# Side-chain swaps in a nanobody against a DUF2188 protein

The target is a DUF2188 domain-containing protein from Chitinophagaceae, possibly just one domain of it: MRSAGRPPVSPVQLKNGFYIEVCDKGTKKGMKIWNATEKAMQDAARLYEGYKTVLILGEYKEGSFAKETGSRR

The starting nanobody is: QVQLQESGGGLVQAGGSLRLSCAASGSGFSESAVGWYRQAPGKEREFVAGISPEGGTNYADSVKGRFTISRDNAKNTVYLQMNSLKPEDTAVYYCAVLRLTPLDYSVNVPGATIYWGQGTQVTVSS

Here is the predicted structure of the unmutated complex.
């Protein structure tokens, strides 16, 4: 069970919205990708699945990603 | 802007084959992830197949081994070869192209936009 503690927000100005992070398999270099809606985020994630490592980050709002309560989907 | 036009749909008997095509206008096709989605009446749109700019593919479990996605970057076209069709494959099939663009205030975090075609009907009779 994870304790509290989210990564510091050190963005170069993240826009509110829905994010995935995609990486080439076997690398640690990832790229966050903004999406306007949760559905768009899910569609984008599915297109990358299978050839990239995809992490669903969820909604970014008011300077932070949602806490680990993003169990909605 | 990207405009997409699907073709190749139609009526086919179960067990038959169809080949869908999707022609894209505009630049940047070779750099985009592209896919096919489908929507049956009364259902949510679902992923069918995707192909990366580099040619890596992935498929929904329900179509693996029966459908093959491919692309021809010189013609800005993506294809879906559908074999061993079943009645449950009946749906409107949509081509999707994912474009990444810089956001207004960040060049290291692009925004995704998915452009959709108008759809082509595939009907599989039993």

Numbering runs sequentially along each chain, with no antibody scheme. The site includes a target helix bearing Asp43, Ala44, Leu47 and Tyr48, a strand from Met31 to Asn35, and nearby loops. The binder's framework and the base of CDR3 cover the helix, CDR2 reaches the loop after it, and CDR3 forms backbone hydrogen bonds with the target's Trp34.

All structures and binding changes here are computed, and none is measured in the lab. Each variant is compared with the reference, meaning the best design so far.

## 1. Positions 52 and 111

If the binder had arginine in place of Ser52 and methionine in place of Gly111, binding would probably be compromised. Arg52 in CDR2 meets the target's Tyr51 just as serine does, while Met111 in CDR3 turns a faint contact with the target's Trp34 into real packing. The binder's Asn58 loses its hydrogen bond to the target's Arg46. Neither swap can be blamed individually.

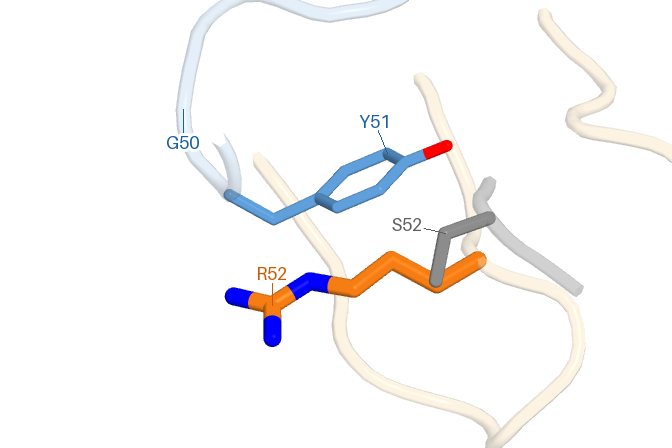
Arginine in place of Ser52 near the target's Gly50 and Tyr51, with the old side chain gray, the new one orange and target residues blue. Each close-up shows one of several predicted models, with close polar atoms joined by dashes; the text follows the consensus of the predictions, so the two can differ.

## 2. Position 103

Carrying tyrosine in place of Leu103, the binder is predicted to attach less firmly. This CDR3 leucine rests against the target's Lys15 and Trp34, whereas tyrosine finds no lasting partner. A compact aliphatic group may fit here better than a rigid, hydroxyl-tipped ring. The binder's Ile114 gains contact with the target's Leu47, and the bond from Asn58 to the target's Arg46 disappears.

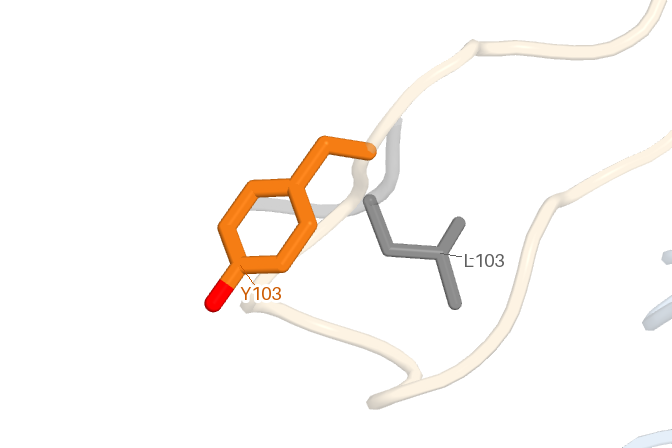
Tyrosine in place of Leu103, with the old binder laid onto the new pose and no target residue close enough to draw.

## 3. Positions 50 and 114

Modelling alanine in place of Gly50 and phenylalanine in place of Ile114 suggests essentially unchanged binding. Ala50 in CDR2 settles against the target's Leu47, which glycine only grazes. Phe114 in CDR3 keeps isoleucine's contact with the target's Asp43 and adds Ala44 and Leu47. The binder's Ala33 also reaches that leucine, while Asn58 loses its bond to the target's Arg46. More hydrophobic contact does not automatically pay.

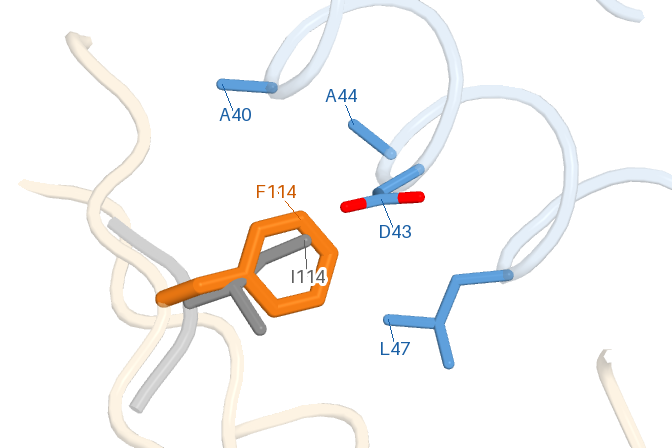
Phenylalanine in place of Ile114, beside the target's Ala40, Asp43, Ala44 and Leu47.

## 4. Positions 58 and 105

Once the binder has tyrosine in place of Asn58 and phenylalanine in place of Tyr105, the predicted interaction is about the same. Asn58 hydrogen-bonds to the target's Arg46 and Glu49 backbone. Tyr58 instead bonds to the target's Leu47 backbone and lies against Leu47, Gly50 and Tyr51, which may be an even trade. Phe105 keeps its contact with the target's Lys15 without the hydroxyl, though the binder's Leu103 loses that lysine.

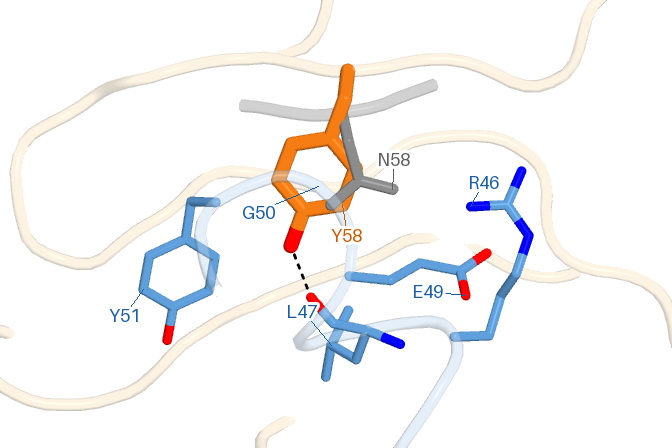
Tyrosine in place of Asn58, with the target's Arg46, Leu47, Glu49, Gly50 and Tyr51.

## 5. Positions 98 and 109

With phenylalanine in place of Leu98 and alanine in place of Val109, binding would probably be severely compromised. In the reference, Leu98 nestles among the target's Ala44, Leu47 and Tyr48, and Val109 sits against its Leu14, Tyr19 and Lys32. The variant cannot be placed reliably, so its contacts are unknown. The ring may crowd one patch, alanine may underfill the other, or both.

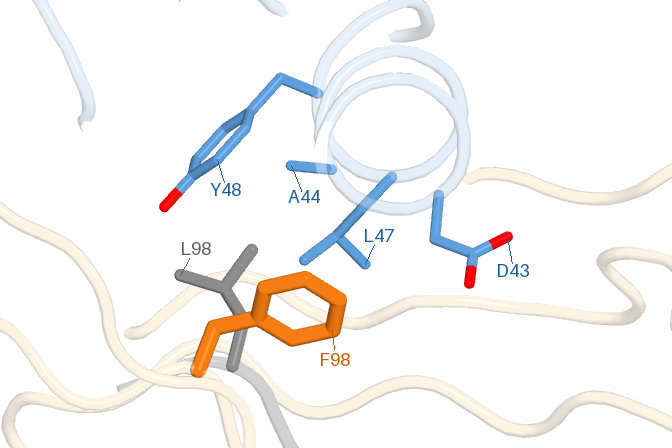
Phenylalanine in place of Leu98, near the target's Asp43, Ala44, Leu47 and Tyr48.

## 6. Position 108

Carrying arginine in place of Asn108, the binder is expected to attach about as firmly. This CDR3 asparagine only brushes the target's Met31 and Lys32. Arginine does likewise and also skims the target's Val12, so its extra length finds no firm partner here. The binder's Asn58 again loses its bond to the target's Arg46.

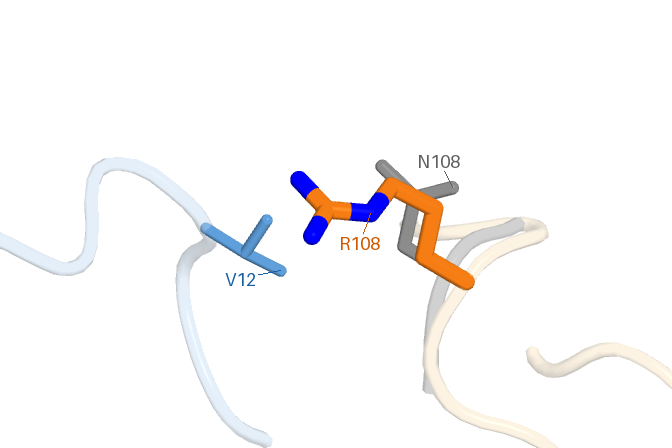
Arginine in place of Asn108, near the target's Val12.

## 7. Positions 35 and 109

Modelling leucine in place of Gly35 and leucine in place of Val109 suggests far poorer binding. No trustworthy arrangement of the complex emerges. In the reference, Gly35 in CDR1 just grazes the target's Leu47 and may leave little room for a side chain. Leu109 could also overfill valine's spot by the target's Leu14, Tyr19 and Lys32. As in variant 5, the second swap prevents a verdict on position 109 alone.

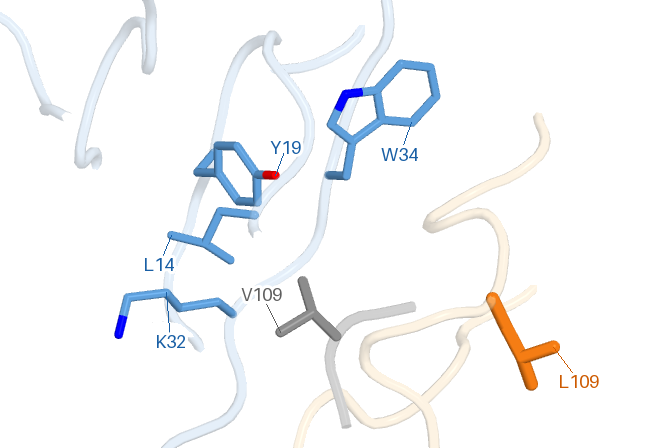
Leucine in place of Val109, with the variant laid onto the earlier design's pose beside the target's Leu14, Tyr19, Lys32 and Trp34.

## 8. Positions 52 and 110

Once the binder has threonine in place of Ser52 and glutamine in place of Pro110, the modelled interaction is roughly preserved. Gln110 keeps proline's contacts with the target's Met31 and Trp34 and adds a backbone hydrogen bond to Lys32, plausibly using the amide hydrogen that proline lacks. Thr52 loosens the contact with the target's Tyr51.

Elsewhere, the binder's Ala33 and Leu100 reach the target's Tyr48 and Met31 respectively, and its Glu54 forms a salt bridge with the target's Lys52. Asn58 loses its bond to the target's Arg46. Gains and losses may cancel.

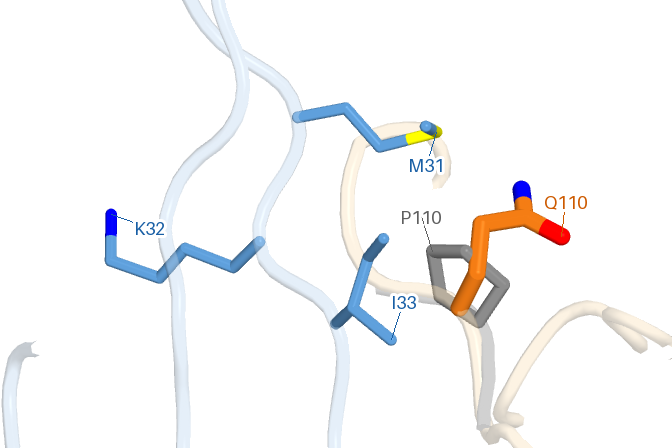
Glutamine in place of Pro110, alongside the target's Met31, Lys32 and Ile33.

## 9. Positions 58 and 103

If the binder had valine in place of Asn58 and tyrosine in place of Leu103, binding would probably suffer. Valine's side chain cannot make asparagine's hydrogen bonds and contacts only the target's Gly50. Tyr103 again disengages, although the binder's Val107 picks up the target's Lys15. Tyr103 is unfavorable alone in variant 2, so valine's share is unclear.

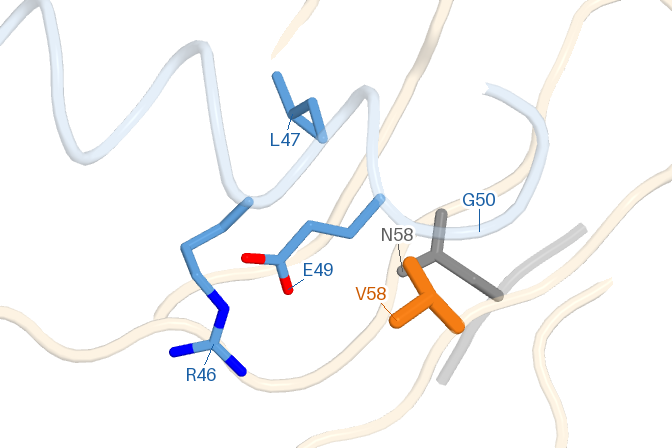
Valine in place of Asn58, with the target's Arg46, Leu47, Glu49 and Gly50.

## 10. Position 33

Carrying proline in place of Ala33, the binder is predicted to attach more firmly. This CDR1 alanine only skims the target's Leu47 and Tyr51, whereas proline sits against its Tyr48. Proline rings pair well with aromatic side chains and also restrict the backbone, and either could help. The gain comes despite Asn58 losing its bond to the target's Arg46, so that bond looks dispensable. This variant becomes the reference.

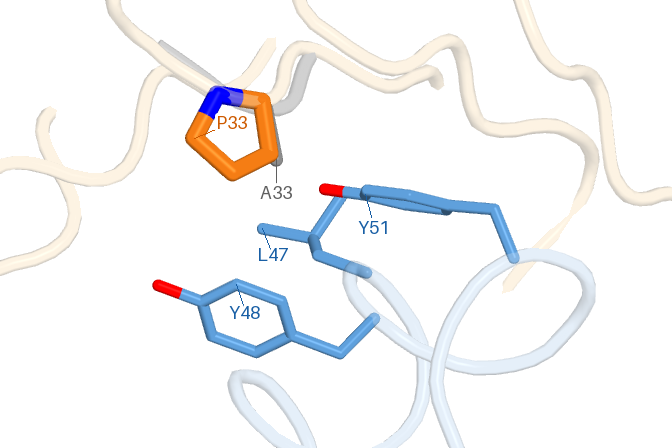
Proline in place of Ala33, near the target's Leu47, Tyr48 and Tyr51.

## 11. Positions 108 and 110

Modelling arginine in place of Asn108 and tyrosine in place of Pro110 suggests better binding. Where Asn108 has no stable contact, Arg108 lies against the target's Met31 and hydrogen-bonds to the backbone of Gly30 and Lys32. Tyr110 retains the target's Met31 and Trp34 and adds its own backbone bond to Lys32. The binder's Leu100 gains the target's Met31, while Val109 lets go of its Lys32.

CDR3 seems to zip further along the target strand. Arg108 alone is neutral in variant 6, but that design lacks Pro33, so the credit stays with the pair. Both swaps join Pro33 in the new reference.

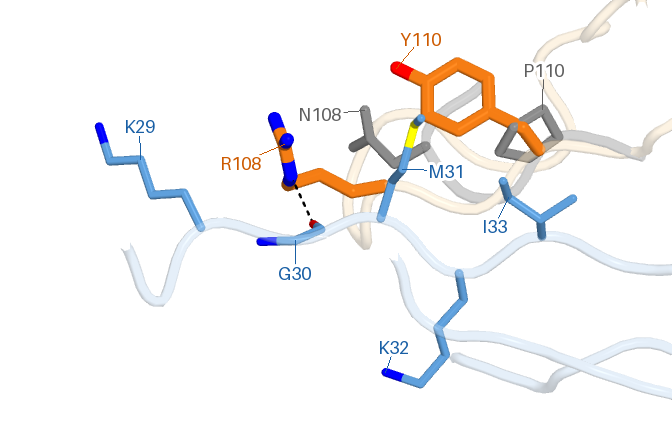
Arginine in place of Asn108 and tyrosine in place of Pro110, along the target's Lys29 to Ile33.

## 12. Positions 106 and 107

Once the binder has tyrosine in place of Ser106 and aspartate in place of Val107, the predicted interaction is much the same. Ser106 has no regular partner, and tyrosine only brushes the target's Gln13 and Leu14. Asp107 gives up valine's contact with the target's Val12. The binder's Val109 regains the target's Lys32, and Arg108 comes up against its Lys29, bringing like charges close. This part of CDR3 appears tolerant.

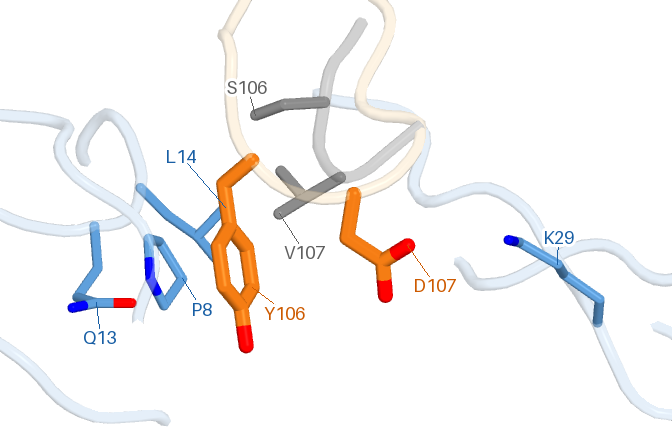
Tyrosine in place of Ser106 and aspartate in place of Val107, with the old binder laid onto the new pose near the target's Pro8, Gln13, Leu14 and Lys29.

## 13. Position 106

With only tyrosine in place of Ser106, binding would probably be untouched. Neither side chain holds a contact with the target, so the ring likely has nothing to grip. This also suggests that Asp107 costs little in the previous variant.

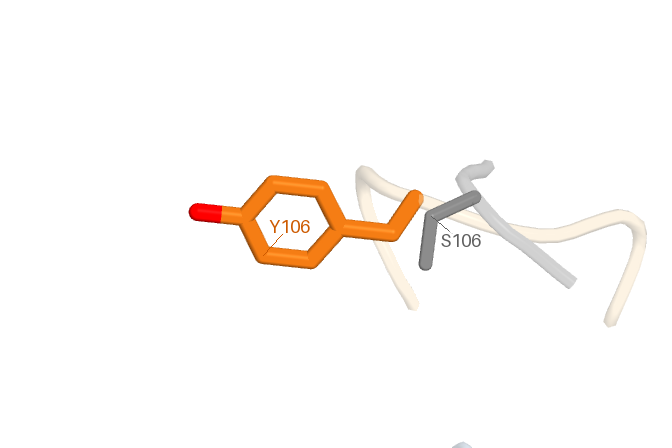
Tyrosine in place of Ser106, with no target residue close enough to draw.

## 14. Position 56

Carrying isoleucine in place of Gly56, the binder is expected to attach with about equal firmness. Isoleucine leans on the target's Tyr51, which this CDR2 glycine hardly reaches. The contacts do not explain why that brings no gain.

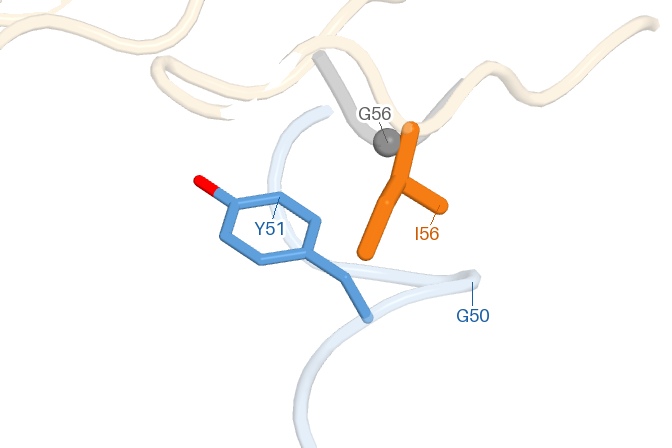
Isoleucine in place of Gly56, beside the target's Gly50 and Tyr51.

## 15. Position 98

Modelling glutamate in place of Leu98 suggests poorer binding. Glutamate stays against the target's Tyr48 and hydrogen-bonds to it, but loses leucine's contacts with Ala44 and Leu47. The binder's Arg108 also meets the target's Lys29. A hydrogen bond probably cannot repay the cost of putting a charge into this hydrophobic patch.

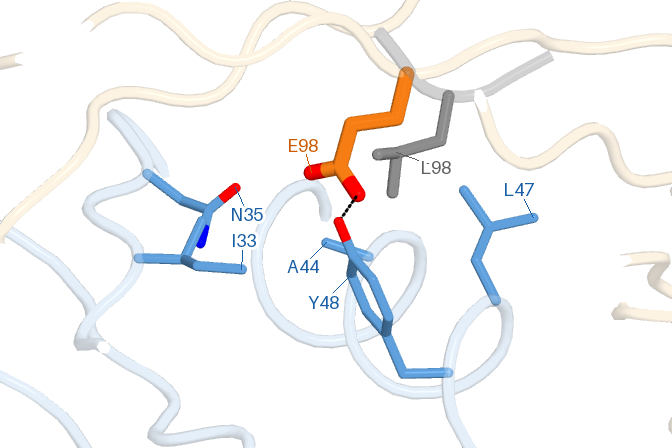
Glutamate in place of Leu98, among the target's Ile33, Asn35, Ala44, Leu47 and Tyr48.

## 16. Position 59

Once the binder has glutamate in place of Tyr59, the modelled interaction is essentially preserved. This CDR2 tyrosine only grazes the target's Arg46. Glutamate forms no lasting contact despite its opposite charge, so the position looks peripheral.

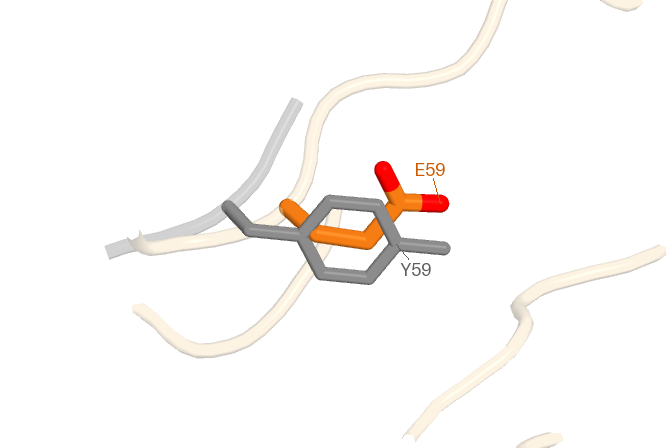
Glutamate in place of Tyr59, with no target residue close enough to draw.

## What this target wants from a binder

The best design is variant 11, carrying Pro33, Arg108 and Tyr110. Its interface is modelled with confidence, and its predicted binding is far better than that of the starting nanobody.

Its sequence is: QVQLQESGGGLVQAGGSLRLSCAASGSGFSESPVGWYRQAPGKEREFVAGISPEGGTNYADSVKGRFTISRDNAKNTVYLQMNSLKPEDTAVYYCAVLRLTPLDYSVRVYGATIYWGQGTQVTVSS

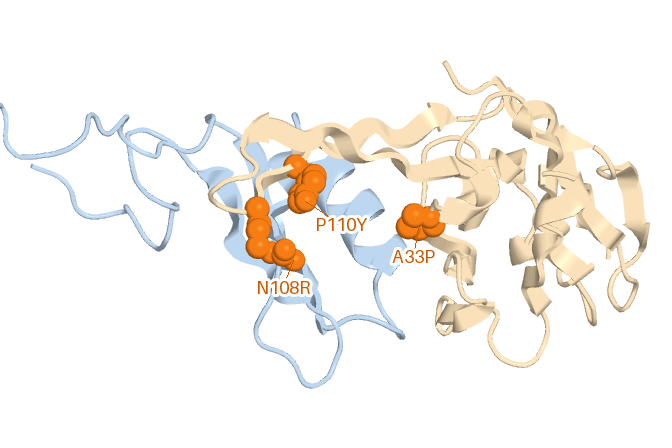
The whole final complex, with the target pale blue, the binder pale orange and side chains that differ from the start as orange spheres.

On the target's helix, the predictions favor leucine at binder position 98, against Ala44, Leu47 and Tyr48, and proline at 33, against Tyr48. The binder's Tyr37, Phe47 and Trp116 also cover this helix, though they are never varied.

Along the target's strand, they favor Arg108 and Tyr110 together, which join the binder's Ala112 in backbone bonding to the target's Lys32 and Trp34. Aliphatic binder residues flank this pairing: Leu100 on the target's Met31 and Ile33, Leu103 on its Trp34, and Val109 on its Leu14.

The predictions argue against glutamate at binder position 98 and tyrosine at 103. Keeping Gly35 and Val109 and avoiding Phe98 is also prudent, although the large losses there come only from paired swaps. Binder positions 56, 59, 106 and 107 tolerate the swaps tried, with no predicted benefit.